# A three-helix minibinder against a manganese transporter

The starting design is a 68-residue minibinder of three helices, and the prediction cannot settle how it sits on its target, a manganese transporter. All structures here are predicted, and every verdict on binding is computed from them rather than measured.

Target sequence: MSKAVVVKDLFVSYQGNQAIQDVSFSIEEGKIIGIIGPNGAGKSTVMKAVLDLIPRDKGEIRVLGEGIKRVRKRVAYVPQRSDIDWDFPIRVLDVVLIGTYPLLGVLKRPKKEHKEWALQCLKKVGMEDFKDRQIGELSGGQQQRVFLARALAQKAEIFFLDEPFVGIDVTSEETIIQILRELRKEGKTIIVVHHDLSKAEAYFDELLLLNKKLIHYGSVREVLNPNIMSKAYAGQGIFFSSQEEVHSS

Starting binder: MPLSDSRILAILDEALRLADENPGDPEAMRAIERVVEALIKQAGSSEIKFFVLQVLDDIREMARRGRR

Computed backbone of the complex, before any changes:
């Protein structure tokens, strides 16, 4: 199985406004893929459609060679952190234990092995000492690490992360990317919605450039080409192929 | 009206416990499945919705195996 995700002729709209217009692509297994594009490009929309979190107008989607319903337990998803409302006190360990559930665990009565695995996942993200804290008390970077630990706890084959680096500290960002690289070395597939181009070459194997349509899919070097990038960012201001030449103004 | 993420998690935990205890009872499994299906519309975040869908897939598979 060489293809992790196959999308054919994907259309997504909201009340007549087309957010995604005839997108087709194939992602090979065992890579870290960045989905990039300007604001409003449909990056998160494509991810949510692939995960069957939003309806699509048409298109065929395969994940790990199957329809999503047959493989959803083998797929991990880390959403944007910004929309979580934790007004109920839930402990960090309990959040991570949710990730062990595809193995038929019960949250109120976890087996010893599930609890031990959840603690190992917290240790991997440097949050083991916070296991009994309420998740709402944590910083954004700490919360993001806990959500990654929950995804690790699932033992998934493919990981979808939606803007995982936004609004977090440098230490948390470094921890997260190192873990994603380790997963890649294990043969896992990682797909990341990402907006900051300055680190794209360091983080990703390939880039999927969107602006409601697929503009280009290929290696980082191939996509970070001025001619290709201008097709997606032409109305968005300053754009360069080199990070050292980028100016904000 | 959307339920909080913590209420949804609590309902899911109970549903999974009951499913685990009743895999060979098709009426119990269908009732559990309907409760979990209703939570999809109640999910306020994409993360909780994805988790509810994972649980629903699992409950449906358990029900299918139990009918054999």
């Amino acid at each position: 199985m060489s293809k992790a995700v196959v999308v054919k002729d994907l259309f997504v709209s909201y009340q007549g406004n087309q957010a995604i217009q005839d997108v087709s692509f194939s992602i090979e297994e065992g890579k870290i893929i960045g989905i990039i594009g300007p604001n409003g490009a449909g990056k998160s929309t494509v991810m949510k459609a692939v995960l069957d979190l939003i309806p699509r107008d048409k298109g065929e989607i395969r994940v790990l060679g199957e329809g999503i319903k047959r493989v959803r337990k083998r797929v991990a998803y880390v959403p944007q952190r910004s929309d979580i409302d934790w007004d109920f006190p839930i402990r960090v360990l309990d959040v991570v234990l949710i990730g062990t559930y595809p193995l038929l665990g019960v949250l109120k009565r976890p087996k010893k092995e599930h609890k031990e695995w959840a603690l190992q996942c917290l240790k991997k993200v440097g949050m083991e000492d916070f296991k009994d804290r309420q998740i709402g008390e944590l910083s954004g970077g700490q919360q993001q690490r806990v959500f990654l630990a929950r995804a690790l706890a699932q033992k998934a084959e493919i990981f979808f992360l939606d803007e995982p680096f936004v609004g977090i500290d440098v230490t948390s960002e470094e921890t997260i990317i190192q873990i994603l690289r380790e997963l890649r070395k294990e043969g896992k597939t990682i797909i990341v919605v990402h907006h900051d181009l300055s680190k794209a070459e360091a983080y990703f194997d390939e880039l999927l450039l969107l602006n409601k349509k697929l503009i280009h899919y290929g290696s980082v070097r191939e996509v970070l080409n001025p001619n290709i990038m201008s097709k997606a960012y032409a109305g968005q201001g300053i754009f360069f192929s080199s990070q050292e030449e980028v100016h904000s103004s | 009206m959307p339920l909080s993420d913590s209420r949804i998690l609590a309902i899911l935990d109970e549903a999974l416990r009951l499913a685990d205890e009743n895999p060979g009872d098709p009426e119990a499994m269908r009732a559990i499945e309907r409760v979990v299906e209703a939570l999809i519309k109640q999910a306020g975040s994409s993360e909780i919705k994805f988790f509810v869908l994972q649980v629903l897939d699992d409950i449906r598979e358990m029900a299918r195996r139990g009918r054999r």

Each trial mutates the best design so far, called the reference, and is compared with it.

## Binder helices 1 and 3

Trial 1 makes S6I and E14Q in helix 1, where neither Ser6 nor Glu14 has a reliable partner. The variant comes out behind in the prediction. Its placement is also uncertain, so contacts cannot explain the loss.

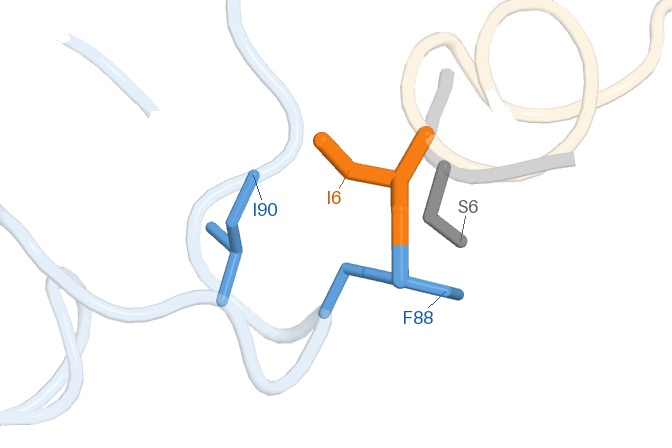
S6I beside target Phe88 and Ile90, with the old side chain gray, the new one orange and target residues blue. Dashes in these pictures mark polar contacts in a single prediction; a bond that most other predictions lack is treated as absent in the text.

Trial 2 pairs S6D with D57N, adding a carboxylate to helix 1 and removing one from helix 3. Predicted affinity is lower, and the binder still has no defined position.

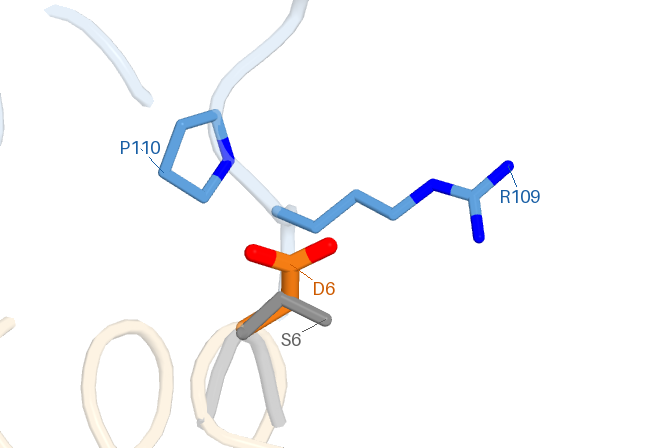
S6D near target Arg109 and Pro110, with the old binder laid onto the new pose.

In trial 3, S6R and D57A make the same two positions more positive. This is predicted to weaken binding, again without a dependable structure to interpret.

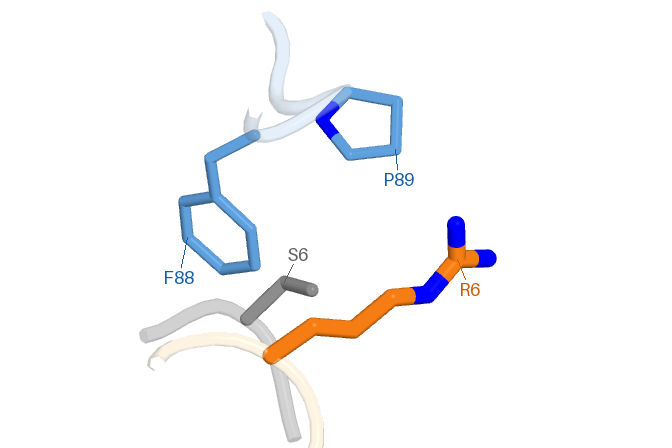
S6R with target Phe88 and Pro89.

Trial 4 combines F51L and D57N, taking an aromatic ring and a charge from helix 3. Predicted affinity is essentially unchanged, the placement remains unresolved, and neither mutation is kept.

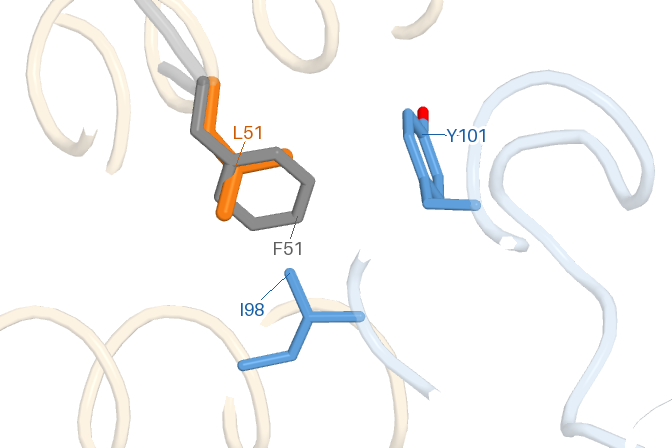
F51L with target Ile98 and Tyr101.

Trial 5 shortens a hydrophobic side chain with L53V and lengthens an acidic one with D57E. The pair falls behind in the prediction, leaving no trustworthy contacts to say why.

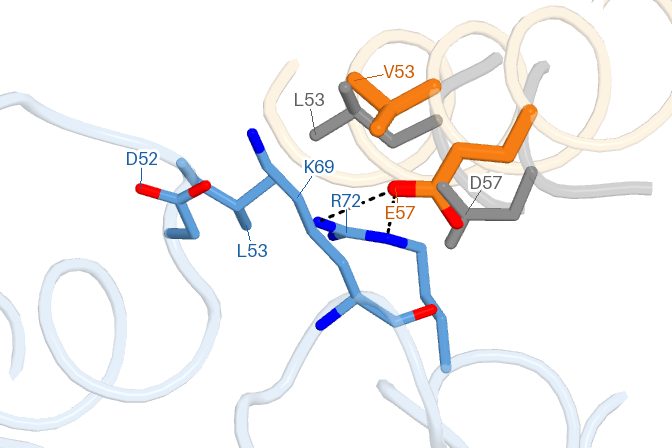
D57E and L53V with target Asp52, Leu53, Lys69 and Arg72.

Trial 6 introduces two glutamines through E14Q and L53Q. Predicted affinity drops, and the binding mode is still undetermined.

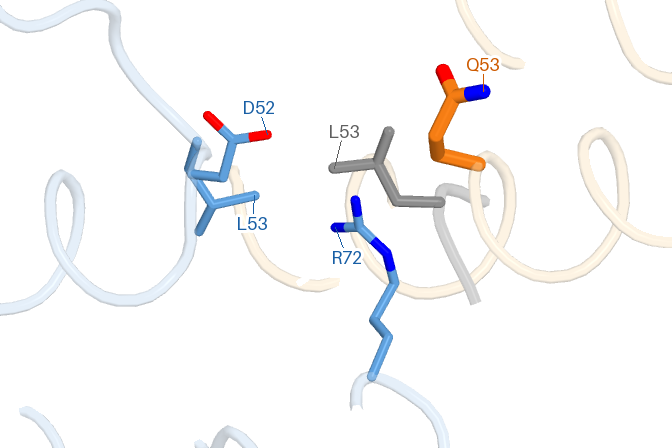
L53Q with target Asp52, Leu53 and Arg72.

In trial 7, F51N replaces a ring with a small amide and L53I adds beta branching. These too are predicted to weaken binding, with no clear placement. The starting design remains the reference.

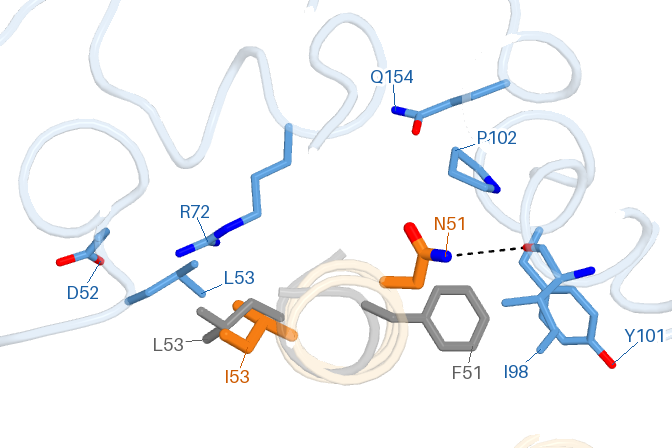
F51N and L53I with target residues including Leu53, Arg72, Ile98 and Tyr101.

Trial 8 makes D5S in helix 1 and F50Y in helix 3, where Asp5 and Phe50 have no assignable contacts. The variant comes out far ahead in the prediction and becomes the reference.

There is now an interface to read. Binder Ser5 rests against target Phe88. Binder Tyr50 lies among target Leu51, Leu53, Arg72 and Tyr77, and hydrogen bonds to the backbone of target Val75. Tyrosine plausibly suits this site because its ring covers nonpolar surface while its hydroxyl, which phenylalanine lacks, satisfies a backbone group. Removing a charge beside target Phe88 may also help, and the two contributions cannot be separated.

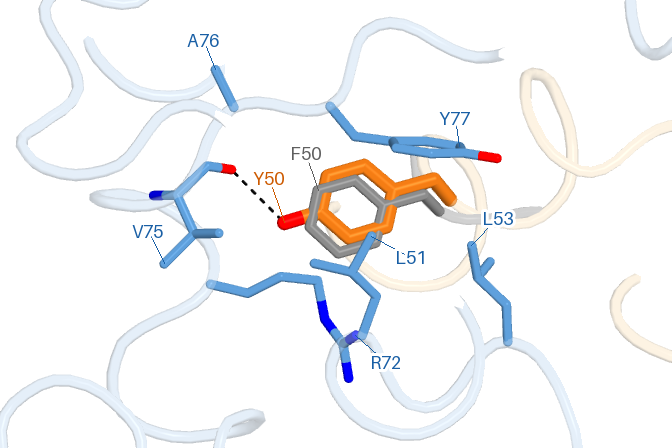
F50Y with target Leu51, Leu53, Arg72, Val75, Ala76 and Tyr77.

## The target's Val106–Arg109 loop and Arg72

Trial 9 makes L16R and R17E in helix 1. Binder Leu16 touches target Val106, while Arg17 has no consistent partner. Predicted affinity is higher, and both mutations are carried forward.

Binder Arg16 now lies along target Leu107 and Arg109, Glu17 just brushes that arginine, and binder Ile32 gains contact with target Leu107. Bringing two positive charges together looks unfavorable, but the binder's Glu17 and Asp20 may offset the repulsion while the long arginine side chain supplies packing. Either mutation could account for the gain.

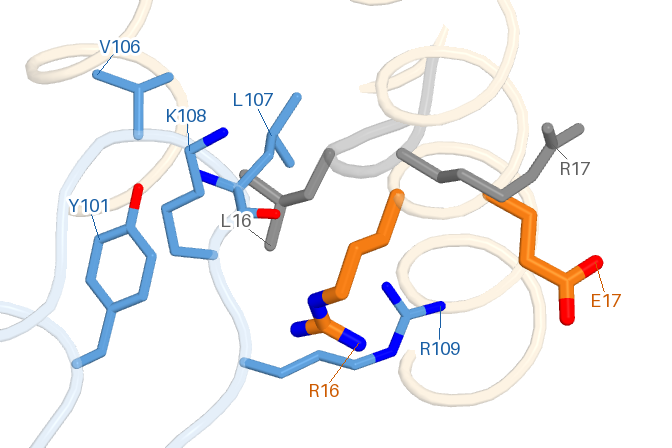
L16R and R17E with target Tyr101, Val106, Leu107, Lys108 and Arg109.

Trial 10 makes L53K and Q54I, at binder residues that both lean on target Arg72. Predicted affinity is much lower, and the reference stands.

Binder Lys53 forms a salt bridge and a backbone-directed hydrogen bond with target Asp52, while Ile54 touches target Arg72 and Pro102. New hydrogen bonds to Arg72 appear as well. However, the lysine's charge sits close to that arginine, and repulsion, together with the cost of stripping water from a charged group, may outweigh these additions. Losing the polar Gln54 could also contribute.

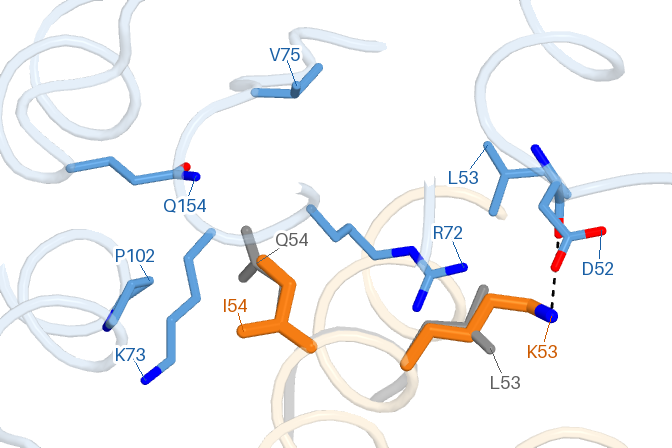
Q54I and L53K with target residues including Asp52, Arg72 and Pro102.

Trial 11 combines D20G and M62W. Binder Asp20 makes a salt bridge with target Arg109, and Met62 sits against target Val106. The variant comes out far behind in the prediction and is dropped.

Gly20 has no lasting contact, and Trp62 meets target Leu107 instead of Val106. The lost salt bridge is a likely cost, as is glycine's tendency to destabilize helices, though the bulky tryptophan may share the blame.

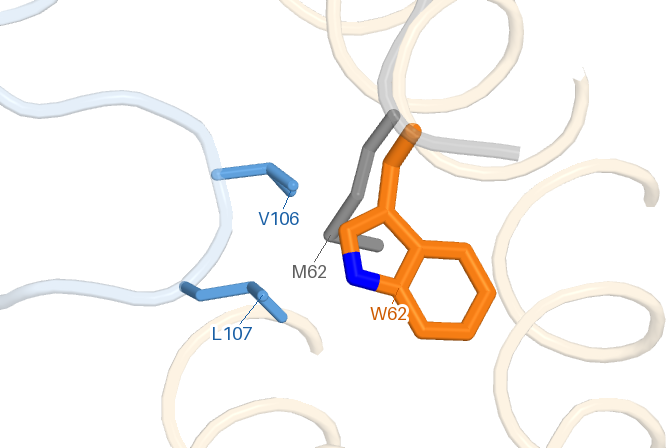
M62W with target Val106 and Leu107.

In trial 12, D20W replaces the same salt-bridging aspartate, and I59F replaces an isoleucine that only grazes target Val106 and Leu107. Together they are predicted to weaken binding, so neither is retained.

Trp20 covers target Leu107 and Arg109, and Phe59 contacts target Val106. Although binder Leu53 and Met62 pick up interactions, Arg16 loses its packing against the loop and Ile32 parts from target Leu107. The large rings seem to displace existing contacts while giving up a charge pair.

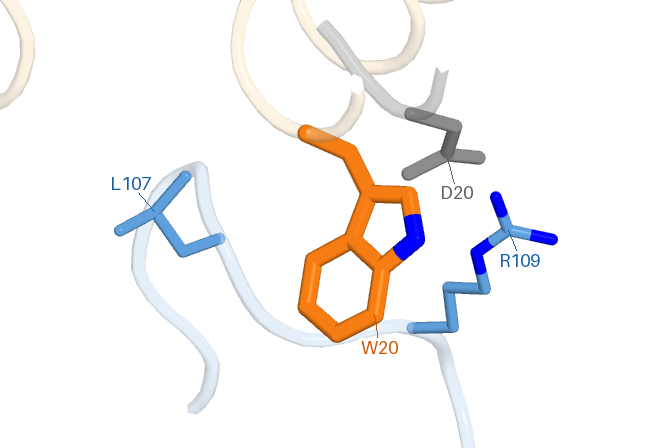
D20W with target Leu107 and Arg109.

## Helix 3 and the surface around target Tyr77

Trial 13 pairs D20R, at the partner of target Arg109, with S46T, at a serine that touches target Tyr77. Predicted affinity falls sharply, leaving the reference unchanged.

Thr46 keeps that contact, hydrogen bonds to the tyrosine and reaches target Lys48. Arg20 lies along target Leu107, Lys108 and Arg109, putting a positive charge where an acid had been. Binder Met62 gains target Leu107, but Ser5 loses target Phe88 and Arg16 loses its loop packing. All three replacements of Asp20 have now accompanied a predicted loss, which suggests that its charge matters, although none was made alone.

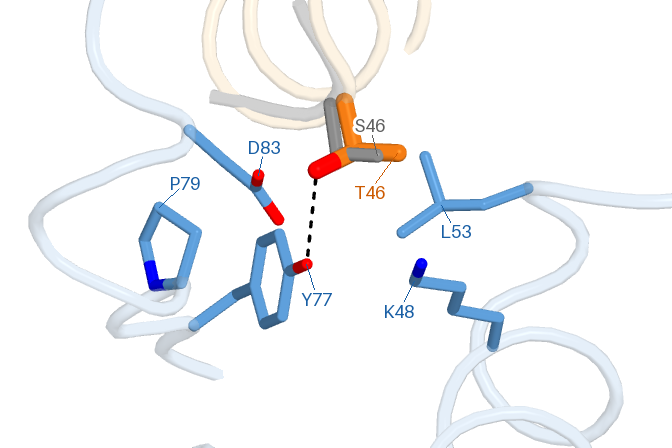
S46T with target Lys48, Leu53, Tyr77, Pro79 and Asp83.

Trial 14 makes E27R and E47D. Binder Glu27, in helix 2, has no regular contact with the target, whereas Glu47 touches target Pro79, Ile84 and Arg150 and forms a salt bridge with the arginine. The variant comes out ahead in the prediction and becomes the reference.

Asp47 preserves the salt bridge and the contacts with target Pro79 and Ile84, but no longer presses against Arg150. Perhaps the shorter acid fits more easily and gives up less flexibility. Arg27 also lacks a stable partner, so any effect there is presumably indirect. The contacts alone do not explain the gain.

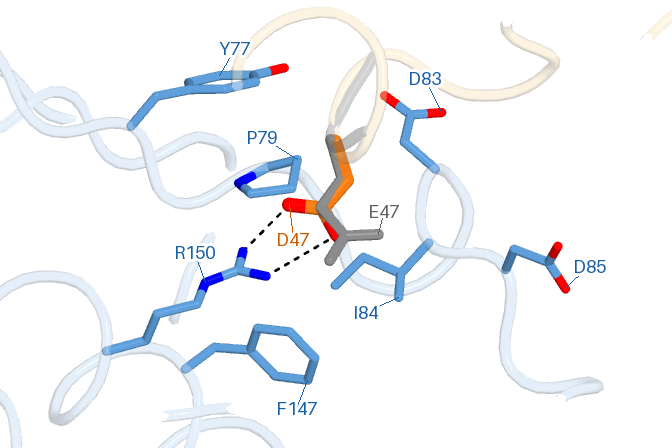
E47D with target residues including Pro79, Ile84 and Arg150.

Trial 15 combines L53K with R60E. Binder Leu53 rests on target Arg72, and Arg60 lies near the similarly charged target Lys69. The pair is predicted to weaken binding greatly and is discarded.

Glu60 removes that repulsion but scarcely reaches the lysine. Lys53 again pairs with target Asp52 while crowding the charge of target Arg72. Two large losses with different companion mutations make Lys53 the likely cause, and suggest that an uncharged side chain suits this arginine better.

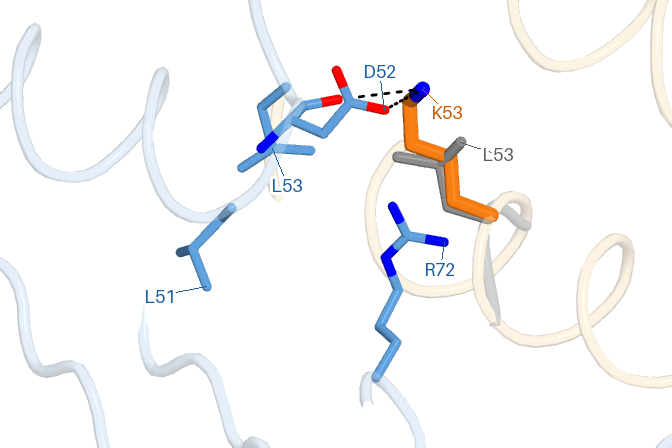
L53K with target Leu51, Asp52, Leu53 and Arg72.

Trial 16 makes S46T and M62I, where binder Ser46 touches target Tyr77 and Met62 touches target Val106. Predicted affinity is lower, and the reference is retained.

Thr46 again adds a hydrogen bond to target Tyr77 and contact with target Lys48, and Ile62 stays against target Val106. Elsewhere, binder Glu17 loses the salt bridge it makes with target Arg109 in the current reference. Both new residues are beta-branched and less comfortable in a helix, particularly isoleucine relative to methionine, but the contacts do not show which mutation is responsible.

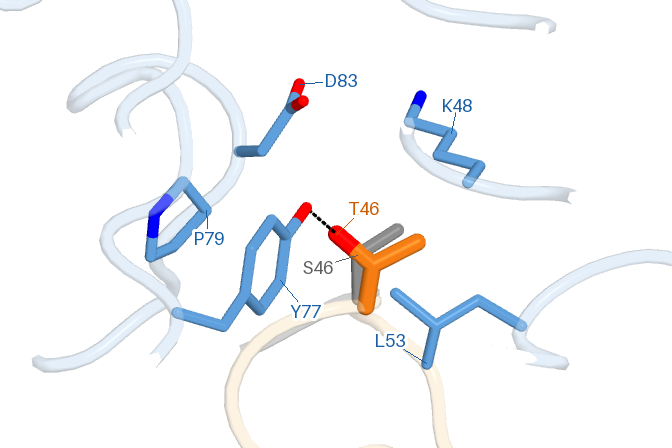
S46T with target residues including Lys48 and Tyr77.

## The whole interface

The best design is the one from trial 14. It carries D5S, L16R, R17E, E27R, E47D and F50Y, comes out far ahead of the start in the prediction, and has a confidently modelled interface.

Final binder: MPLSSSRILAILDEARELADENPGDPRAMRAIERVVEALIKQAGSSDIKYFVLQVLDDIREMARRGRR

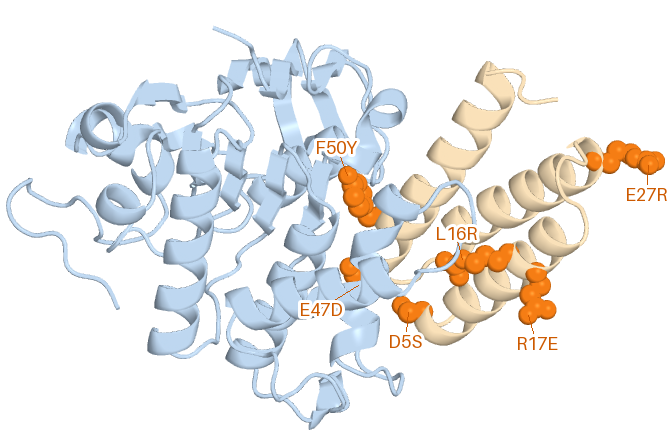
The final complex, with the target pale blue, the binder pale orange and side chains that differ from the start as orange spheres.

The predictions favor a binder whose helix 3 carries most of the interface. That means a tyrosine at position 50, combining hydrophobic contact with a hydrogen bond to the target's Val75 backbone, a short acid at 47 facing target Arg150, and leucine at 53 against target Arg72. Binder Phe51 provides nonpolar contact with target Ile98 and Tyr101, while the acids at 57, 58 and 61 engage target Arg72, Tyr101 and Arg70, respectively.

On helix 1, they favor a small, neutral, polar residue at position 5, where serine touches target Phe88 and hydrogen bonds to target Asp85. Acids at 17 and 20 pair with target Arg109, and binder Arg16 hydrogen bonds to the backbone of target Lys108. Binder Met29, Ile32, Ile59 and Met62 cover the same loop's Val106 and Leu107.

Since every mutation came with a partner, the cautions are inferences. The predictions argue against replacing binder Asp20, placing lysine at 53, adding bulky aromatics against the loop, or using beta-branched residues at 46 and 62. They give little reward for an extra hydrogen bond or salt bridge that comes at the expense of the surrounding fit.